# Remodelling a nanobody against an Rrf2 family regulator

The target was an Rrf2 family transcriptional regulator from Actinomycetota, possibly a single domain of it.

Target sequence: MKTVLNISEAYSLALHAAAMVASHGKAGPVTAHRIATRLGVSEAHLSKVLQRLTKSGILTSSRGPGGGFSLGMPAASITLLDIYESVEGPLKLGRCLIGTHICGGKSCVFDDLIDKVNGQFKDYLQHTTVEMVKDTLGGDGGNDQKDNRDR

Starting nanobody (VHH): QVQLQESGGGLVQAGGSLRLSCAASGTTISDYVMGWYRQAPGKEREFVATINVSGRTFYADSVKGRFTISRDNAKNTVYLQMNSLKPEDTAVYYCAVLLIDEDDGAIGEWYWGQGTQVTVSS

Predicted starting complex, target first:
């Protein structure tokens, strides 16, 4: 299934990792193994994403028993855009489908739809924090007890 | 050996301003996340502000709009400008650097300075 928005695997992993760490909050650090298991990827595959999140200060981490990953700042201070830029660099959104102004700017094929979609996407990322999504993305959504009772 | 030396603390009246400085040696601050935390008596150390390698800044809600973190890479120094100070800002302020492990870049731990006292009187 294809979507209009192309979300990279690295960004998807980063979002879920940050949310999972945030959701565990006071329960202590979350190991790379536990994150990788939840996301269905190898630790090696996850490692570069975790490195970028740590280097940007979104995560902190330590070795040894009881170690793992924690947030480097409050979940409410981290936007989804912050996560994007830590793994992908500055967000760049195309404004013209063709990449040139062949339509002359008078009547775009999409009648400024691309600009509106890009604006809404960026606004969402800028104004949505890890705190707002941590339980949806990072919670133990596979808990059969909760799912059975509520649905 | 990494060393962080805070300065600029002191006694100030509510509504006043202070500028904290943190001179670093043994590391190049432009390569790391730098930050400020604070600890009031009987409380846990709490996040105040960070600035990352790209210059993006983050603030605790309680200080947003009043405090500004910045750095001068040429002087290897990070600053915290504190305006509109309140008695609740009274704490020991710690400079911090997030040191990234050379072998495993996913490992990053805060290294702390000695701290500088800020006291805000009513």
């Amino acid at each position: 299934m294809k979507t209009v928005l192309n979300i990279s695997e690295a960004y998807s992993l980063a979002l879920h990792a940050a949310a999972m760490v945030a959701s565990h909050g006071k329960a202590g650090p979350v190991t790379a193994h536990r994150i990788a298991t939840r996301l269905g990827v190898s630790e090696a595959h996850l490692s570069k994403v975790l490195q970028r999140l740590t280097k940007s200060g979104i995560l902190t981490s330590s070795r040894g028993p009881g170690g793992g990953f924690s947030l480097g700042m409050p979940a409410a201070s981290i936007t989804l855009l912050d996560i994007y830029e830590s793994v992908e660099g500055p967000l760049k959104l195309g404004r013209c489908l063709i990449g040139t102004h062949i339509c002359g700017g008078k009547s775009c094929v999409f009648d400024d739809l691309i600009d509106k979609v890009n604006g809404q996407f960026k606004d969402y990322l800028q104004h949505t924090t890890v705190e707002m999504v941590k339980d949806t993305l990072g919670g133990d959504g596979g808990n059969d007890q909760k799912d059975n009772r509520d649905r | 050996q990494v060393q962080l030396q805070e300065s600029g603390g002191g006694l100030v009246q509510a509504g006043g301003s202070l500028r904290l400085s943190c001179a670093a040696s043994g590391t190049t601050i432009s390569d790391y996340v730098m930050g400020w935390y604070r600890q009031a008596p009987g409380k846990e150390r709490e996040f105040v502000a960070t600035i990352n390698v790209s210059g993006r800044t983050f603030y605790a809600d309680s200080v947003k709009g009043r405090f500004t973190i910045s750095r001068d890479n040429a002087k290897n120094t990070v600053y915290l400008q504190m305006n509109s100070l309140k008695p609740e800002d009274t704490a020991v302020y710690y400079c911090a650097v997030l040191l990234i492990d050379e072998d495993d870049g996913a490992i990053g731990e805060w290294y702390w300075g000695q701290g500088t006292q800020v006291t805000v009187s009513s």

Residues are numbered sequentially along each chain, with no antibody numbering scheme. All structures and binding effects here came from computation, and only experiments could confirm them.

The site centred on the target strand from Leu59 to Ser62, with the helices and loops around it. The nanobody's third binding loop, CDR3, lay along that strand and reached the preceding helix at Gln51 and Thr54. CDR1 sat against target Ser56 and Gly57, where that helix ends. CDR2 and the nearby framework covered a patch formed by target Gly72, Met73, Pro74, Ser77 and Asp82. Each round began from the parent sequence, meaning the best design up to that point.

## Round 1

Changing asparagine 52 to tyrosine in CDR2 was predicted to be very harmful. The asparagine had only grazed target Ser56, and with tyrosine the nanobody could not be placed reliably. There may have been too little room for an aromatic ring at the end of the helix. Asn52 stayed.

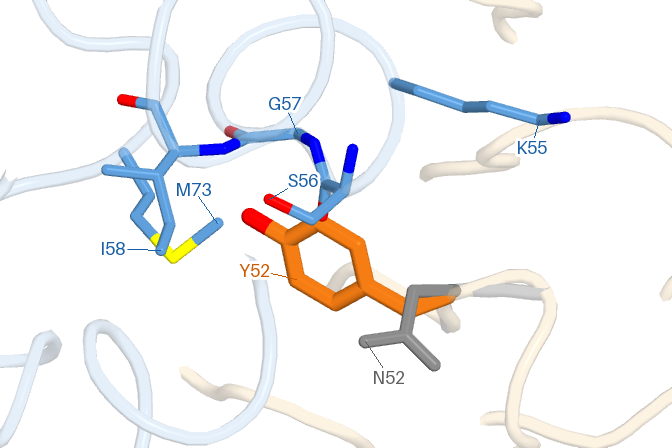
Asparagine 52 (gray) to tyrosine (orange), overlaid on the parent pose, with target Lys55, Ser56, Gly57, Ile58 and Met73 in blue. Here and below, any dashes link polar atoms that lie close in one sampled model; the text counts only contacts that most of the models share.

## Round 2

The CDR2 replacement of phenylalanine 58 to tyrosine was predicted to be harmless, leaving binding about the same. Both rings rested against target Met73 and Asp82. The added hydroxyl made no new contact, which suggests that the shared ring did the work. The parent sequence kept phenylalanine.

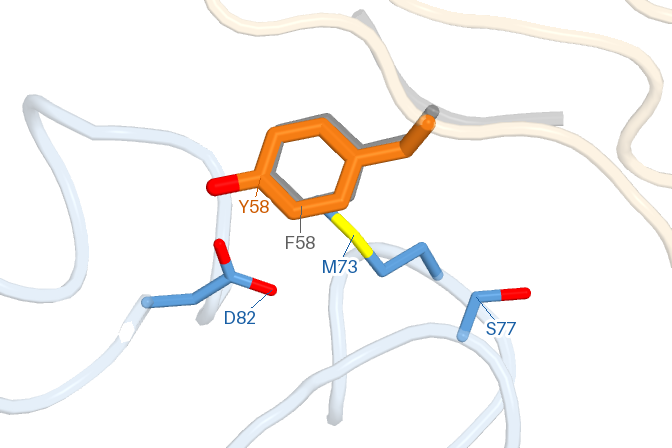
Phenylalanine 58 to tyrosine, with target Met73, Ser77 and Asp82.

## Round 3

With alanine 106 to tyrosine in CDR3, predicted binding was weaker. Alanine had nestled among target Leu50, Gln51 and Phe69, while its backbone hydrogen-bonded to target Thr54 and Ser61. The variant had no dependable binding geometry. A large ring probably could not fit where the backbone came so close to the target, and alanine was retained.

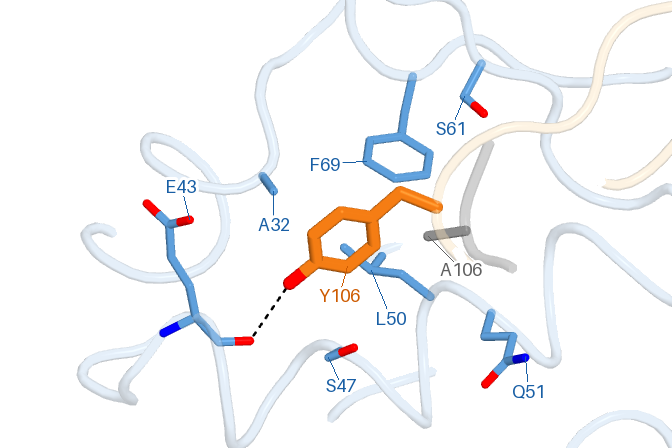
Alanine 106 to tyrosine, among target residues including Ser47, Leu50, Gln51, Ser61 and Phe69.

## Round 4

Next door in CDR3, glycine 105 to proline was predicted to be helpful. Glycine had merely brushed target Gln51 and Thr54, whereas the proline ring lay against Gln51. Binder Ile107 also gained contact with target Ser61. Proline restricts the backbone far more than glycine does, so it may have steadied the loop as well as adding surface. This variant became the parent sequence.

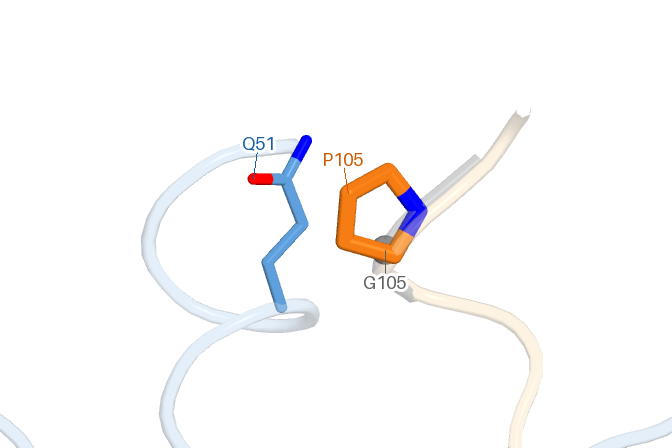
Glycine 105 to proline, beside target Gln51.

## Round 5

Two CDR3 replacements, alanine 106 to valine and isoleucine 107 to valine, together made predicted binding much weaker. Val106 traded contact with target Leu50 for Ser47 and lost the backbone hydrogen bond to target Thr54. The shorter Val107 still touched target Arg63 but no longer Ser61 or Ser62. Crowding at one position and lost reach at the other could both have mattered, and neither replacement was kept.

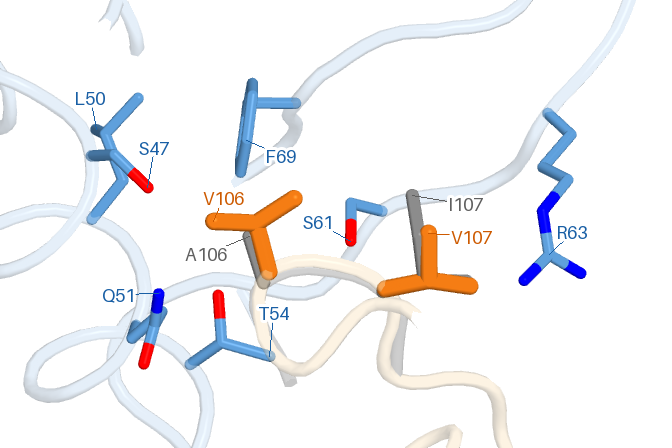
Alanine 106 to valine and isoleucine 107 to valine, with target Ser47, Leu50, Gln51, Thr54, Ser61, Arg63 and Phe69.

## Round 6

Shortening leucine 98 to valine in CDR3 was predicted to be very harmful. Leucine had leaned on Thr60 in the target strand, and the variant's position on the target was uncertain. Valine is also hydrophobic, but it branches closer to the backbone and perhaps could not span the gap. Leucine remained.

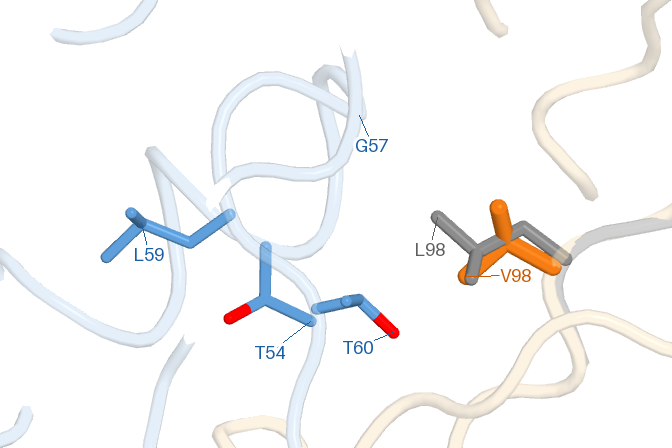
Leucine 98 to valine, with target Thr54, Gly57, Leu59 and Thr60.

## Round 7

After isoleucine 107 to asparagine in CDR3, predicted binding was far weaker. Isoleucine had stretched across target Ser61, Ser62 and Arg63, while asparagine gave no trustworthy complex. Polar residues still present carbon surfaces, especially along an arginine side chain, and these may suit a nonpolar partner better than an amide that must shed water. The replacement was dropped.

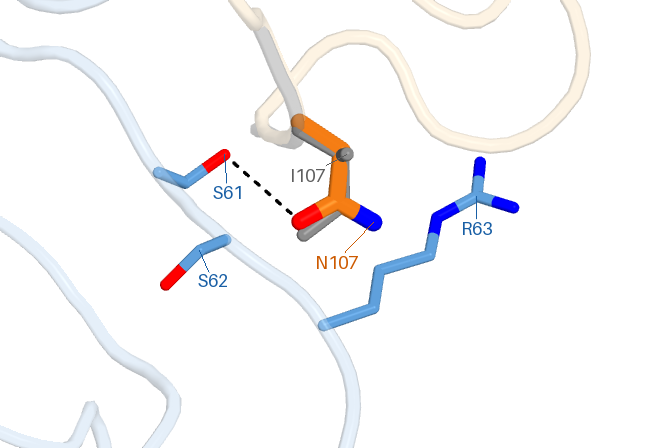
Isoleucine 107 to asparagine, with target Ser61, Ser62 and Arg63.

## Round 8

Pairing glycine 108 to histidine with tryptophan 110 to glutamate, both in CDR3, was predicted to be highly harmful. Gly108 had bonded backbone to backbone with target Ser61, and Trp110 had covered target Thr60. No reliable arrangement emerged for the variant. Histidine may have obstructed the close backbone approach, or glutamate may have been a poor substitute for the broad indole ring. The parent sequence stood.

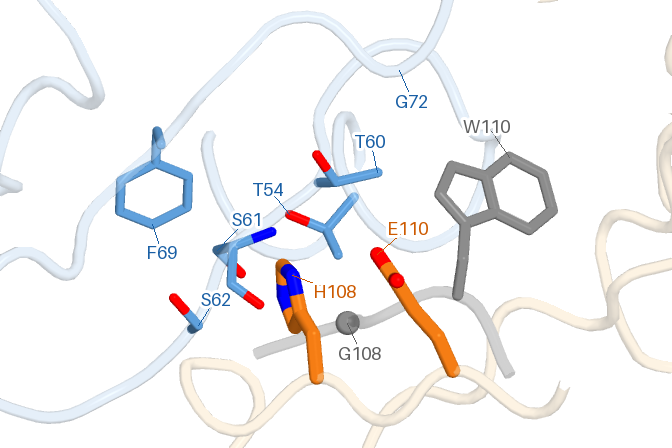
Glycine 108 to histidine and tryptophan 110 to glutamate, overlaid on the parent pose near target Thr60, Ser61 and Ser62.

## Round 9

The CDR3 combination of leucine 98 to proline and proline 105 to glutamine left predicted binding much weaker. The original residues had contacted target Thr60 and Gln51, respectively, and the variant could not be positioned with confidence. Proline at 98 would remove both reach and a backbone NH, while glutamine at 105 would loosen the loop, but their effects could not be separated. Both were discarded.

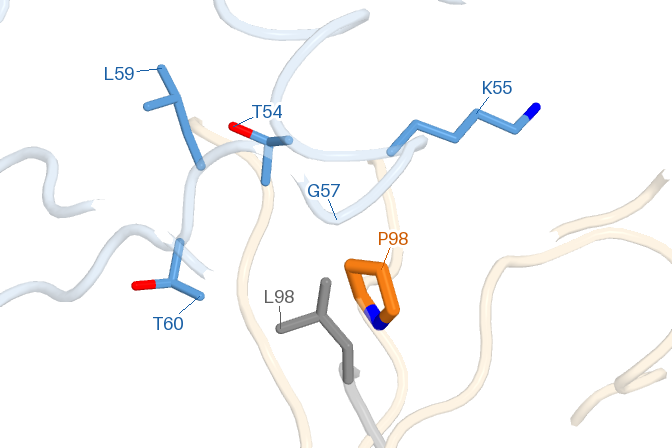
Leucine 98 to proline, with target Thr54, Lys55, Gly57, Leu59 and Thr60.

## Round 10

Back in CDR2, phenylalanine 58 to aspartate was predicted to be very harmful. The ring had lain on target Met73 and Asp82, and without it the modelled complex was poorly defined. Unlike tyrosine, aspartate offers methionine little nonpolar surface, and it would probably repel the target's carboxylate. Phenylalanine stayed.

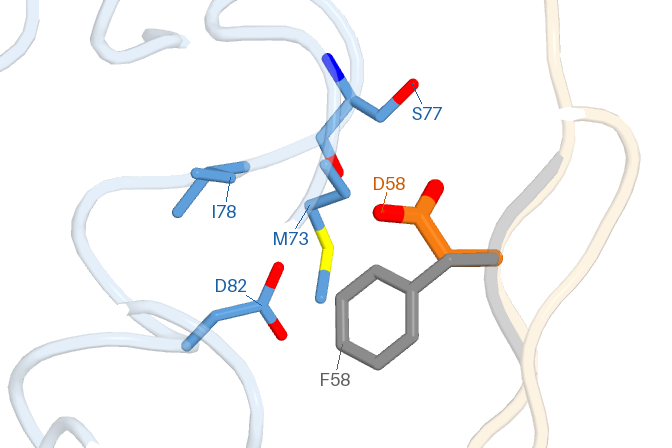
Phenylalanine 58 to aspartate, overlaid on the parent pose, with target Met73, Ser77, Ile78 and Asp82.

## Round 11

With valine 53 to aspartate and arginine 56 to glutamine in CDR2, predicted binding was stronger. Valine had lacked a consistent partner, whereas Asp53 lay against target Lys55 and formed a salt bridge with it. Position 56 gave up its salt bridge to target Asp82, but glutamine hydrogen-bonded to that residue's backbone and to target Ser86, and touched target Glu85.

Nearby, binder Asn52 settled against target Ser56 and bonded to its backbone, and binder Phe58 reached target Ile58. The whole loop appeared better seated, although neither replacement could be credited alone. Both entered the parent sequence.

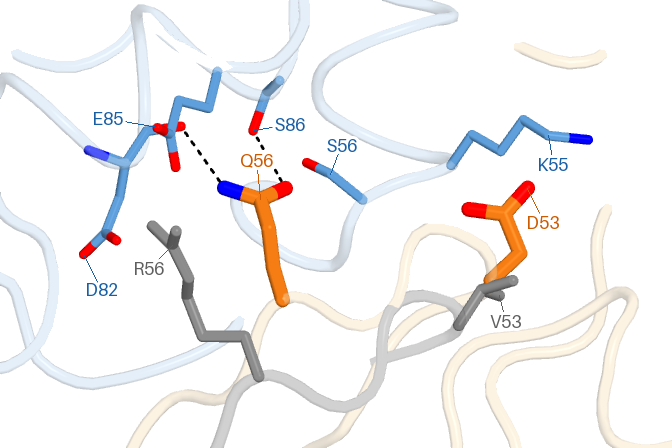
Valine 53 to aspartate and arginine 56 to glutamine, with target Lys55, Ser56, Asp82, Glu85 and Ser86.

## Round 12

Changing asparagine 52 to histidine in CDR2 made predicted binding far weaker. Asparagine by now had its hydrogen bond to the backbone of target Ser56, and the histidine variant found no convincing placement. Histidine can also form hydrogen bonds, so, as with tyrosine, the bulk or shape of a ring was the likelier problem. Asn52 was kept.

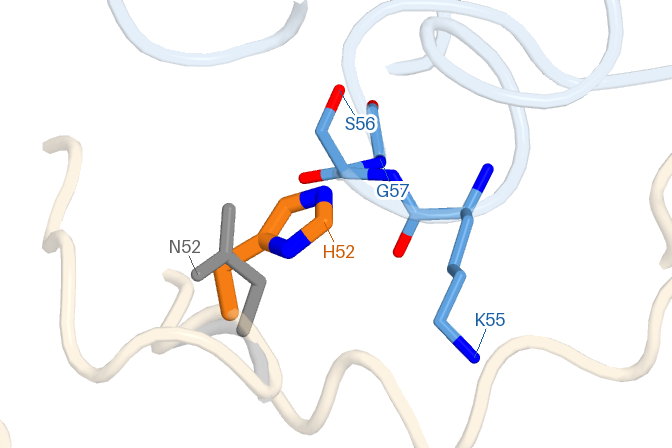
Asparagine 52 to histidine, overlaid on the parent pose, with target Lys55, Ser56 and Gly57.

## Round 13

In CDR1, valine 33 to threonine was predicted to be helpful. Valine had simply rested on target Ser56 and Gly57. Threonine stayed against Gly57 and hydrogen-bonded to the target backbone at Lys55, Ser56 and Gly57, while binder Gln56 gained packing against target Ser86. The end of a helix exposes unpaired backbone groups, and threonine probably suited them by supplying a hydroxyl in nearly the same shape as valine. It was carried forward.

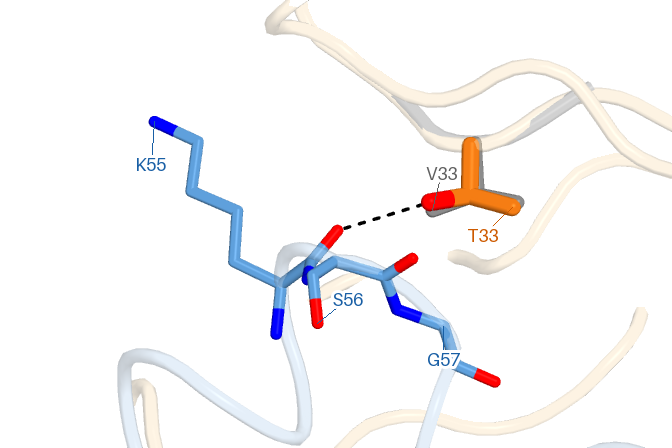
Valine 33 to threonine, with target Lys55, Ser56 and Gly57.

## Round 14

Together, phenylalanine 58 to isoleucine in CDR2 and isoleucine 100 to lysine in CDR3 were predicted to be very harmful. The new isoleucine kept the ring's partners, target Ile58, Met73 and Asp82, so those contacts did not explain the result. Binder Ile100 had touched target Thr54, whereas lysine put a positive charge near target Lys55.

Binder Thr33 also lost its bonds to target Ser56 and Gly57 and its packing on Gly57, although binder Phe47 gained contact with target Ser77. Charge repulsion was a plausible cause, but it was not tested alone. Neither replacement was retained.

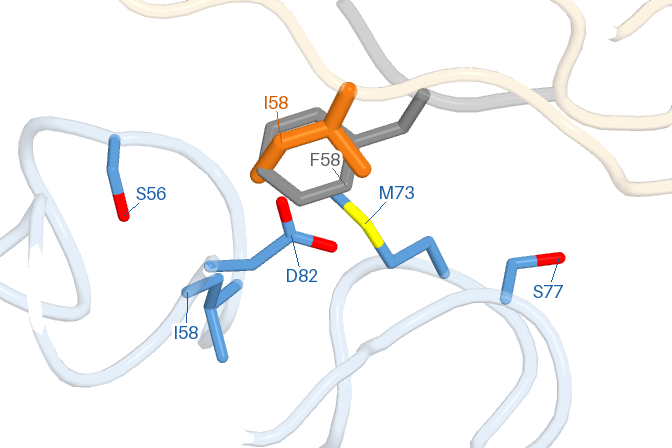
Phenylalanine 58 to isoleucine, with target Ser56, Ile58, Met73, Ser77 and Asp82.

## Round 15

Combining aspartate 53 to leucine in CDR2 with aspartate 104 to tyrosine in CDR3 gave much weaker predicted binding. Leucine still touched target Lys55 but could not form the salt bridge. Tyrosine lay against target Arg63, which Asp104 had only skimmed. Binder Thr33 and Ile100 gained packing on target Ser56 and Lys55, respectively. The added contact apparently did not make up for removing negative charges near basic target residues, though either replacement could have dominated. The parent sequence was unchanged.

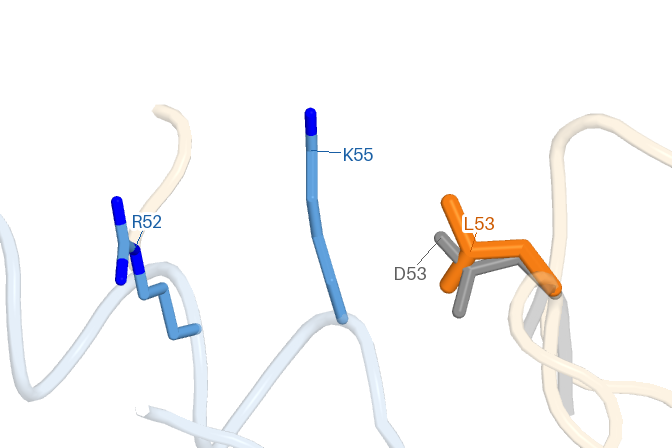
Aspartate 53 to leucine, with target Arg52 and Lys55.

## The resulting design

The best design came from round 13, and its predicted binding was far stronger than that of the starting nanobody, with a confidently modelled interface. It carried valine 33 to threonine, valine 53 to aspartate, arginine 56 to glutamine and glycine 105 to proline.

Final sequence: QVQLQESGGGLVQAGGSLRLSCAASGTTISDYTMGWYRQAPGKEREFVATINDSGQTFYADSVKGRFTISRDNAKNTVYLQMNSLKPEDTAVYYCAVLLIDEDDPAIGEWYWGQGTQVTVSS

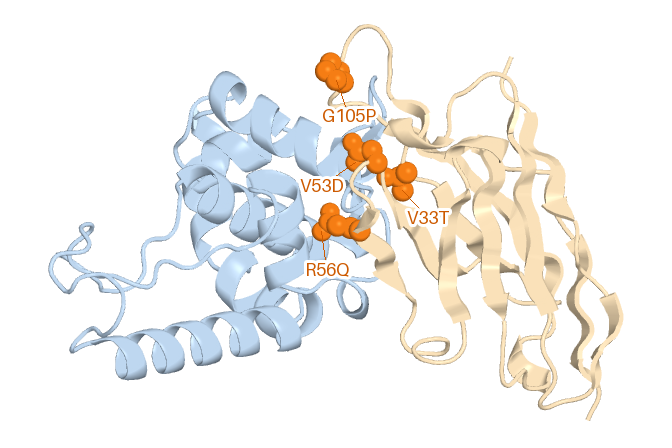
The whole final complex, with the target pale blue, the binder pale orange and the side chains that differ from the start as orange spheres.

## What this target wants from a binder

The predictions favor a CDR3 that hugs the target strand, with proline at 105 and small residues at 106 and 108, whose backbones bond to target Ser61. Around them they favor substantial nonpolar side chains: Leu98 and Trp110 over target Thr60, Ile100 on target Thr54, and Ile107 along target Ser61 to Arg63. The evidence for positions 100, 108 and 110 came only from paired replacements.

At the end of the target helix, they favor compact polar residues, with Thr33 and Asn52 bonding to backbone and an acidic Asp53 facing target Lys55. The neighbouring patch suits an aromatic ring at binder position 58 and, in combination with Asp53, glutamine at 56. Binder Tyr37, Phe47, Tyr59 and Glu109 also supported the interface, as did the salt bridge from Asp101 to target Arg63, but none was varied.

The predictions argue against rings at binder positions 52 and 106, a shorter side chain at 98, a polar one at 107 and an acid at 58. More tentatively, they disfavor adding positive charge or removing negative charge near target Lys55.